Mutations in a nanobody against a ClpS domain protein

The target was the adaptor protein ClpS core domain-containing protein from Saccharomonospora.

Target sequence, possibly one domain of the protein: MRSCDDAPVPDYQWFVRIHDDDTTSMIVALYLLHRLCGVAWPQAAQLTVAVQRKGFADVAACASRDEAEGLVVALQRGGLRATLRCR

Starting nanobody, numbered sequentially along the chain: QVQLQESGGGLVQPGSSLRLSCAASGFEFSDFIMHWVRQAPGKGPEWVSSINAFGDLPNYATSVKGRFSISRDNPSKTLYLQMNSLRPEDSAVYYCAAWKHIFIGDDRRVLYYRGQGTQVTVSS

Predicted starting complex, target first:
Amino acid sequence: MRSCDDAPVPDYQWFVRIHDDDTTSMIVALYLLHRLCGVAWPQAAQLTVAVQRKGFADVAACASRDEAEGLVVALQRGGLRATLRCR
Amino acid sequence: QVQLQESGGGLVQPGSSLRLSCAASGFEFSDFIMHWVRQAPGKGPEWVSSINAFGDLPNYATSVKGRFSISRDNPSKTLYLQMNSLRPEDSAVYYCAAWKHIFIGDDRRVLYYRGQGTQVTVSS
């Protein structure tokens, strides 16, 4: 078995999307994307701008629905409007 | 050179506990969401658990909730899986994995690293 290239991987069909919300500050959104979704600060800023311009952005891809649901709940508890999507 | 090395597997009876470890090197461990994935013979890979980079948001597959506990120690670059109340259906090769999905404006990139696995066998 070769290392990374031939390794079996779970199906990463579950995406987490955040939506524009008039009540959420940009600073809170940046923090939650960085801390919970593992997004680097420059990319977190890009995603929050995209949400302001387009109304939404995908912020994470997850191995399973269970993982995506856990992240959605955590984002919602932090005050973001988040949903999960199957691709 | 990226390396993930799992250890702690073995042959145990149902109801036993095992603690898996994964030693990481060759990448910035503290930047990655870490995962445990398992694969039983004749089956596809099954996601078991993950934990965010900071170590404060664990997630579990429904089949292991309440029995398994994931943790990480970023200074020592080590990932752990505490497995309690083991059942025969938990028998599999357990893999430590790191990945991130990078959204870079024009591109989307996935970095994925996985170890060679450690065998866990639960038999009566």

Every structure and binding outcome I describe came from a prediction model, and none was measured.

The first mutant was H35R, in the nanobody's CDR1, where the histidine only grazed E67 on a target helix. With H35R, the nanobody was predicted to bind more loosely, so the starting design remained the baseline, meaning the best design so far. The model could not place this mutant with confidence, which left no contacts to interpret. My guess is that the long arginine lacked room, despite the acidic residue nearby.

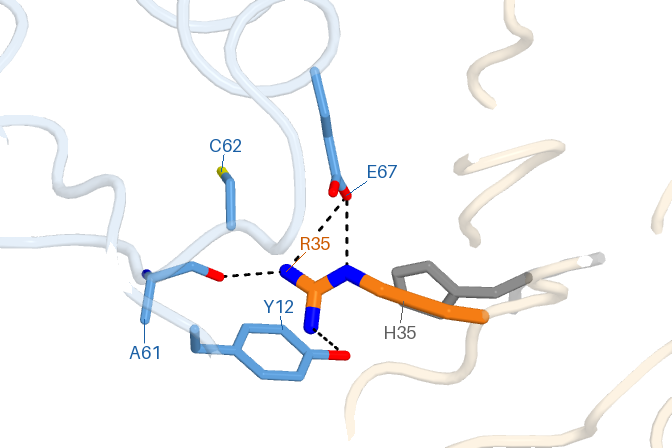
H35R, with the old side chain in gray, the new one in orange, and target residues Y12, A61, C62 and E67 in blue. These views use one predicted model apiece and draw its polar contacts as dashes; the text goes by what most predictions agree on, which may be fewer bonds.

Next came L57P, in CDR2, where the leucine rested against the target's L36 and A74. In the L57P mutant, the predicted interaction was weakened. No reliable arrangement of the complex emerged. Proline restricts the backbone and has less reach than leucine, so it may have both bent the loop and uncovered a hydrophobic patch.

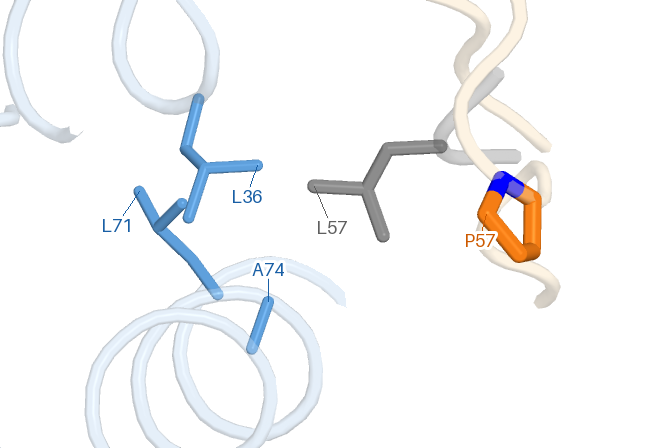
L57P with target residues L36, L71 and A74.

Y112M changed a CDR3 tyrosine that lay against V9, in a target loop. The way I read the prediction, Y112M was a non-event for binding, and the tyrosine stayed. Methionine also lay against V9, which suggested that this contact needed neither an aromatic ring nor a hydroxyl.

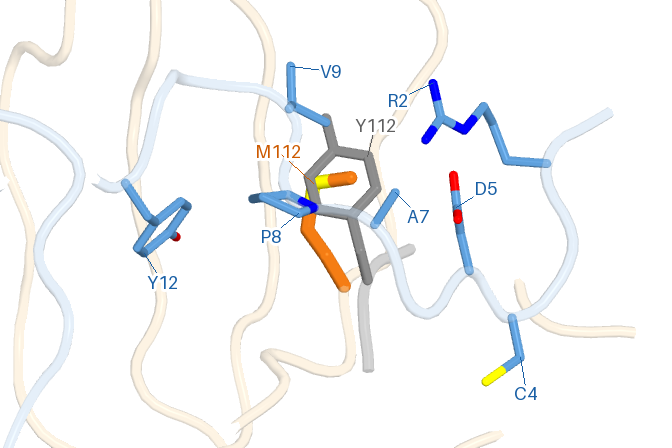
Y112M with nearby target residues, including P8, V9 and Y12.

Back in CDR2, F54L replaced a phenylalanine that leaned on the target's H34 and R35. When F54L was modeled, the complex was destabilized, and the mutation was dropped. The mutant's position on the target was uncertain. A flat ring can lie along histidine and arginine side chains, and a branched leucine probably matched them less well.

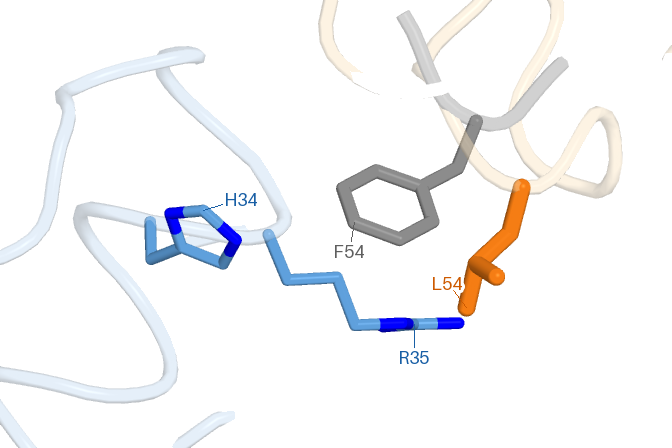
F54L beside target residues H34 and R35.

H101I altered a CDR3 histidine that touched A61, on a target strand. Relative to the baseline, H101I seemed to disfavor complex formation in the model. There was no trustworthy structure to explain why. One possibility is that isoleucine, which branches right next to the backbone, sat awkwardly against the strand.

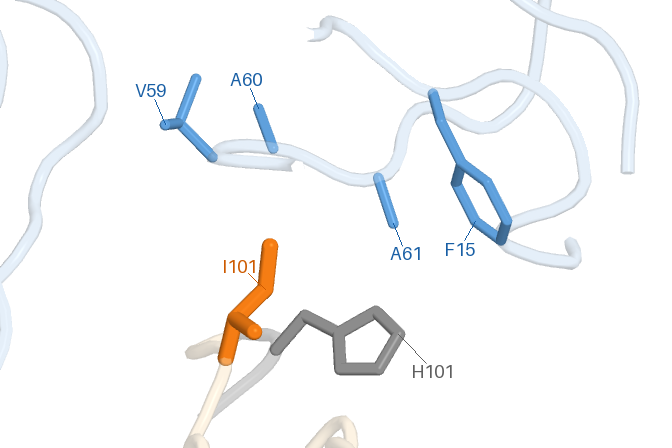
H101I with target residues F15, V59, A60 and A61.

L57F returned to the CDR2 leucine that contacted the target's L36 and A74. L57F greatly improved predicted binding, and this mutant became the baseline. The phenylalanine kept those partners and also reached the target's L71. Elsewhere, the nanobody's I33 met target C37, and its H101 formed a hydrogen bond to the backbone of target A61. I infer that the larger ring filled the hydrophobic patch between the helices more completely and helped the neighboring loops settle.

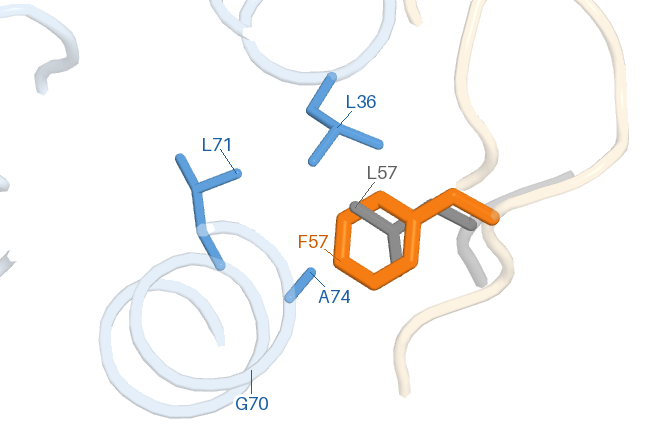
L57F among target residues L36, G70, L71 and A74.

On that background, N59P replaced a CDR2 asparagine that was hydrogen-bonded to the backbone of the target's E67. With N59P, the nanobody was predicted to bind far more loosely, so the asparagine stayed. The model found no convincing way to dock it. Proline's side chain cannot form that hydrogen bond, and its ring may also have distorted the nanobody's own backbone.

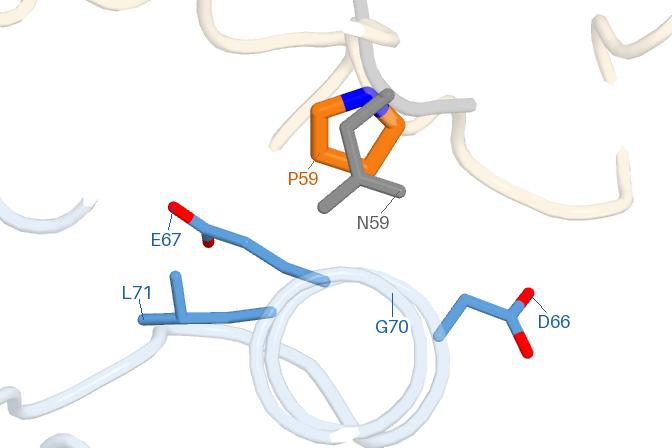
N59P with target residues D66, E67, G70 and L71.

F57D exchanged the phenylalanine covering the target's L36, L71 and A74 for aspartate. In the F57D mutant, the computed interaction was severely weakened. The placement was too uncertain to assign contacts, but the chemistry offered a likely reason. Burying a short, charged side chain against leucines and alanine strips away its water and supplies no polar partner in return.

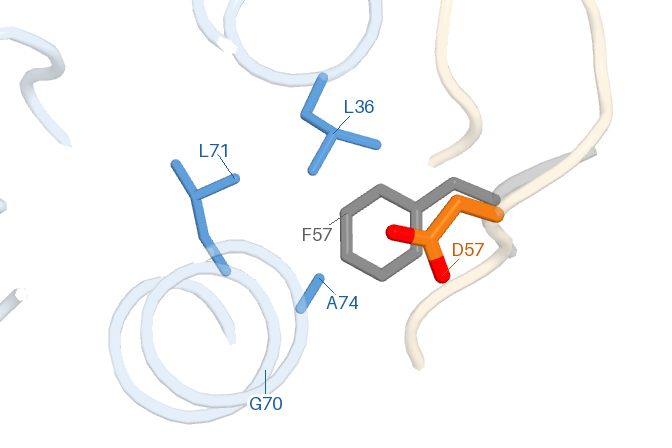
F57D laid onto the baseline's pose, with target residues L36, G70, L71 and A74.

F54Y added a hydroxyl to the CDR2 ring resting on the target's H34 and R35. As I read the model, F54Y was a gain for binding, and it joined L57F in the baseline. Tyrosine kept the packing and added a hydrogen bond to H34. The nanobody's I33 also picked up target G38, while its V110 lost touch with target Y12. The likeliest benefit was a new polar contact that left the ring's fit intact.

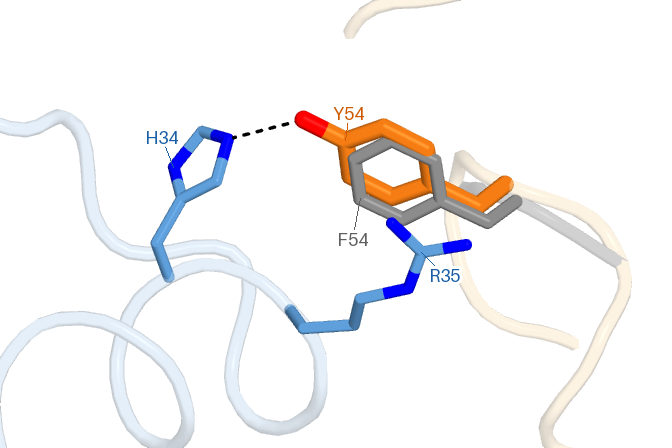
F54Y beside target residues H34 and R35.

N52S shortened a CDR2 asparagine that made a hydrogen bond to the backbone of the target's R35. When N52S was modeled, the complex was destabilized, and the baseline stood. Serine only brushed R35, and the contact between the nanobody's I33 and target G38 disappeared. Serine can form hydrogen bonds too, but here it was probably too short to span the gap.

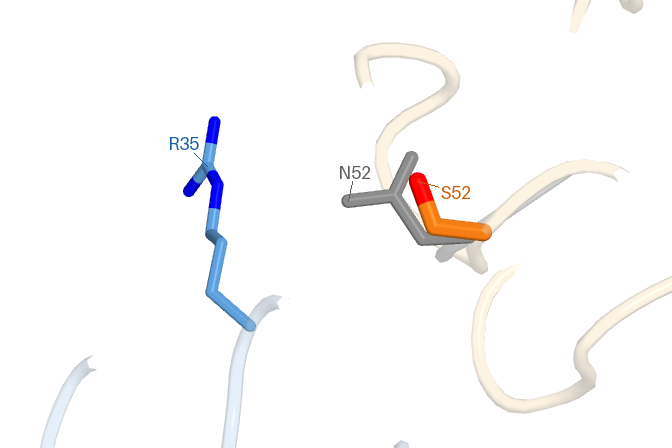
N52S with target residue R35.

H101A removed the ring of the CDR3 histidine, which in this baseline sat against the target's A61. Relative to the baseline, H101A seemed to leave predicted complex formation unaffected, and it was not kept. Alanine scarcely reached A61. The nanobody's V110 regained target Y12, while its W47 lost target S64. Apparently the ring was dispensable here, so the earlier trouble with isoleucine more likely came from its shape than from the missing histidine.

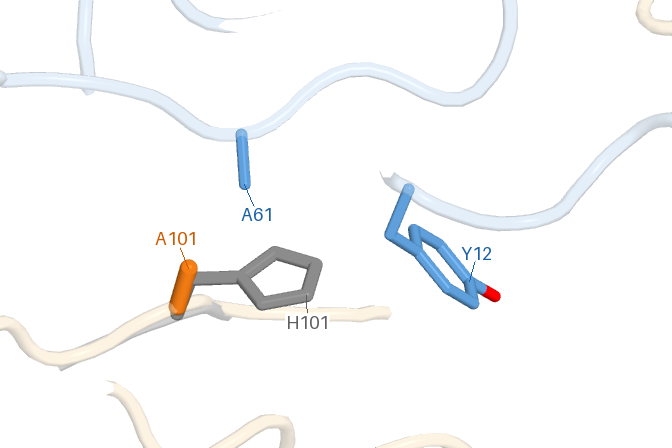
H101A with target residues Y12 and A61.

Y54W put a larger ring in place of the tyrosine that lay on the target's H34 and R35 and hydrogen-bonded to H34. Y54W weakened predicted binding, so tyrosine remained. Tryptophan still covered both residues, but the hydrogen bond was gone, as was the contact of the nanobody's I33 with target G38. Together with leucine and phenylalanine, this suggested that the site rewarded a ring with a well-placed polar group more than sheer size.

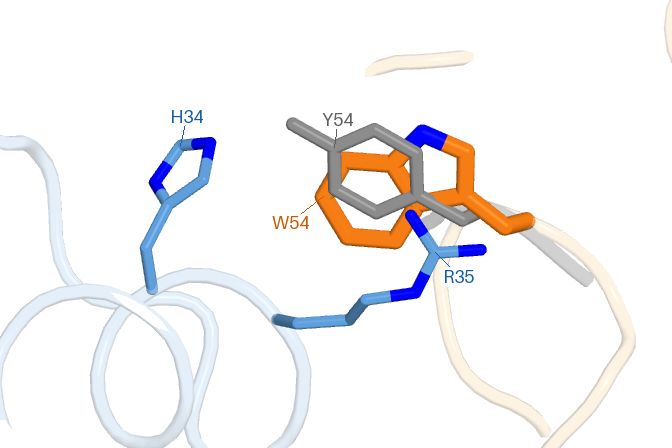
Y54W beside target residues H34 and R35.

N52Q added a methylene to the asparagine that bonded to the backbone of the target's R35. With N52Q, the nanobody was expected to bind much more loosely. Glutamine bonded instead to the backbone of target L36 and pressed against that residue. Meanwhile the nanobody's F57 lost target L71 and A74, and its W47 lost target S64. The longer amide seems to have found a new partner at the expense of the hydrophobic packing nearby. With serine apparently too short and glutamine too long, asparagine stayed.

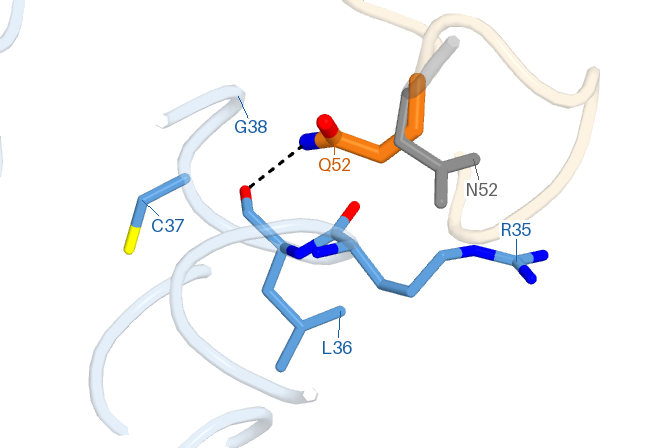
N52Q with target residues R35, L36, C37 and G38.

S50T added a methyl group to a CDR2 serine that made only glancing contact with the target's E67. In the S50T mutant, the modeled interaction was weakened, and serine was retained. Yet threonine formed a hydrogen bond to E67, with no losses seen elsewhere. The contacts did not explain this result, a reminder that an added hydrogen bond need not mean a better design.

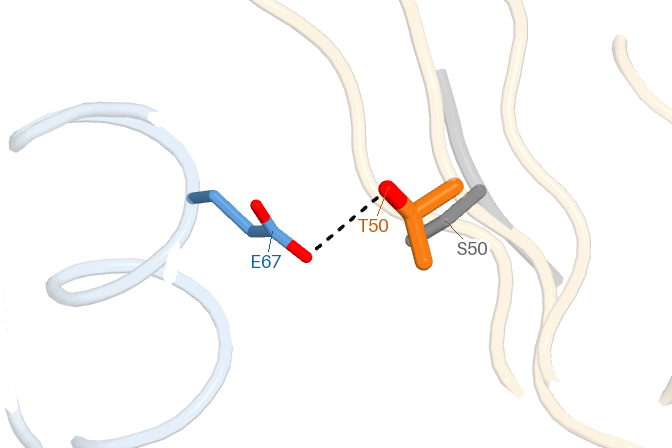
S50T with target residue E67.

N59S changed the asparagine that bonded to the backbone of the target's E67 and, in this baseline, also touched G70. The way I read the prediction, N59S was a large loss for binding. Serine held no consistent contact with the target, and a new hydrogen bond from the nanobody's S50 to target E67 did not make up for it. Since serine and proline both fared badly, the asparagine's reach to the target backbone probably mattered in itself.

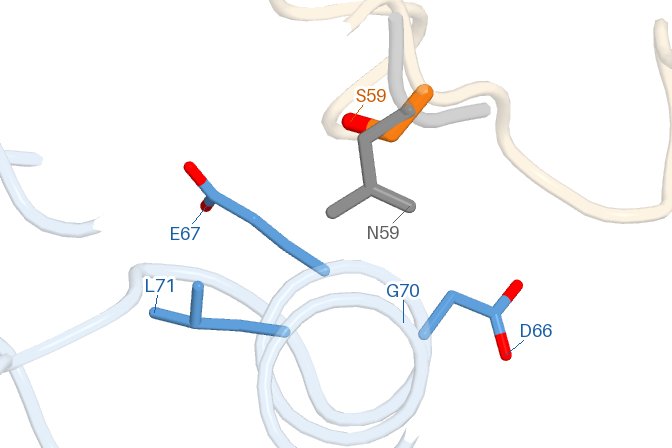
N59S with target residues D66, E67, G70 and L71.

In CDR3, R108L replaced an arginine that lay against the target's F15. When R108L was modeled, the complex was stabilized, and the baseline became F54Y/L57F/R108L. Leucine kept F15 and also contacted D58, A60 and A61, all on target strands. Hydrogen bonds appeared from the nanobody's H35 and S50 to target E67, and from its W99 to the backbone of target A61, although its I33 lost target G38. A compact hydrophobic side chain probably suited this largely nonpolar surface better than a long charged one, letting the nanobody sit more snugly.

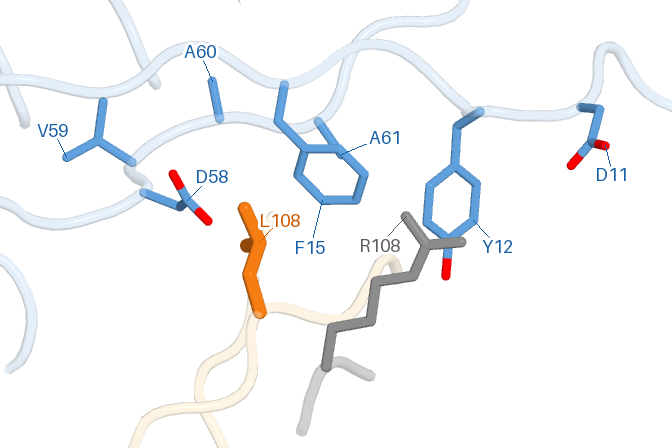
R108L with nearby target residues, including F15, D58, A60 and A61.

H101N revisited the CDR3 histidine, which by now bonded to the backbone of the target's C37 and A61 and rested on A60 and A61. Relative to the baseline, H101N seemed to make no difference to computed complex formation, so histidine stayed. Asparagine reproduced the backbone bonds and still touched A60. The nanobody's Y112 gained target P10, while its P45 lost target V9. The amide presumably stood in for the ring nitrogens, although the alanine result cautioned against treating this side chain as essential.

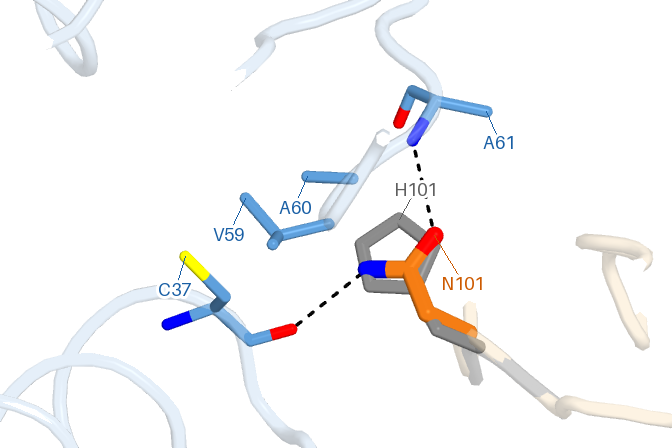
H101N with target residues C37, V59, A60 and A61.

Y112R introduced a positive charge where the CDR3 tyrosine met the target's V9. Y112R had essentially no effect on predicted binding and was not carried forward. Arginine formed a salt bridge with target D11 and lay against target Y12. However, the nanobody's H35 and W99 lost their hydrogen bonds to target E67 and A61, respectively, and its H101 no longer packed against A61. The gains and losses may simply have canceled.

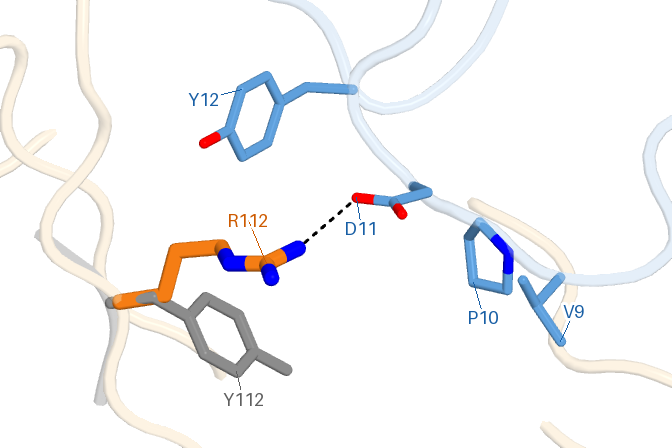
Y112R with target residues V9, P10, D11 and Y12.

The best design in the series was therefore F54Y/L57F/R108L. It ranked far above the starting nanobody in predicted binding, and its interface was modeled with confidence.

Final sequence: QVQLQESGGGLVQPGSSLRLSCAASGFEFSDFIMHWVRQAPGKGPEWVSSINAYGDFPNYATSVKGRFSISRDNPSKTLYLQMNSLRPEDSAVYYCAAWKHIFIGDDLRVLYYRGQGTQVTVSS

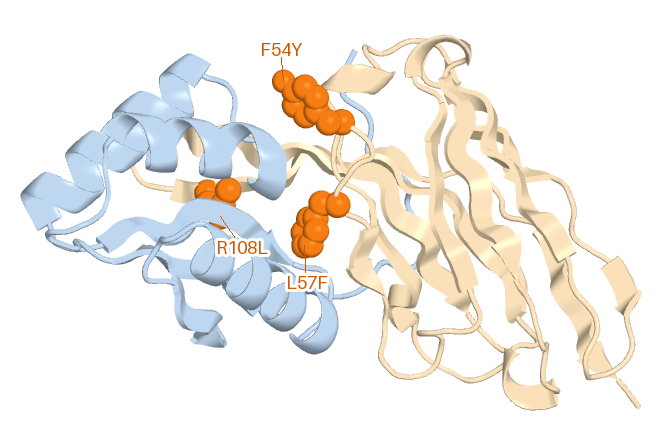
The whole final complex, with the target in pale blue, the nanobody in pale orange, and the side chains of F54Y/L57F/R108L as orange spheres.

So what did this target want from a binder? The predictions favored hydrophobic side chains fitted to its nonpolar patches: phenylalanine at nanobody position 57 for the target's L36, L71 and A74, and leucine at 108 for the strand surface around F15, A60 and A61. At position 54 they favored tyrosine, whose ring covered target H34 and R35 while it also bonded to H34. At positions 52 and 59 they favored asparagine, apparently just the length to reach the target backbone at R35 and E67.

The modeled interface also drew on nanobody residues that were never varied, so their importance remained untested. These included D56, in a salt bridge with target R35, the aromatic W99 and F103 in CDR3, and framework residues such as P45 and W47. Among the tested positions, 112 was forgiving, accepting methionine or arginine, and 101 accepted alanine or asparagine.

The predictions argued most strongly against aspartate at nanobody position 57, proline or serine at 59, and glutamine at 52. They also disfavored proline at 57, serine at 52, leucine or tryptophan at 54, arginine at 35, threonine at 50 and isoleucine at 101. Overall, they favored covering the target's nonpolar patches closely while preserving the CDR2 hydrogen bonds to its backbone.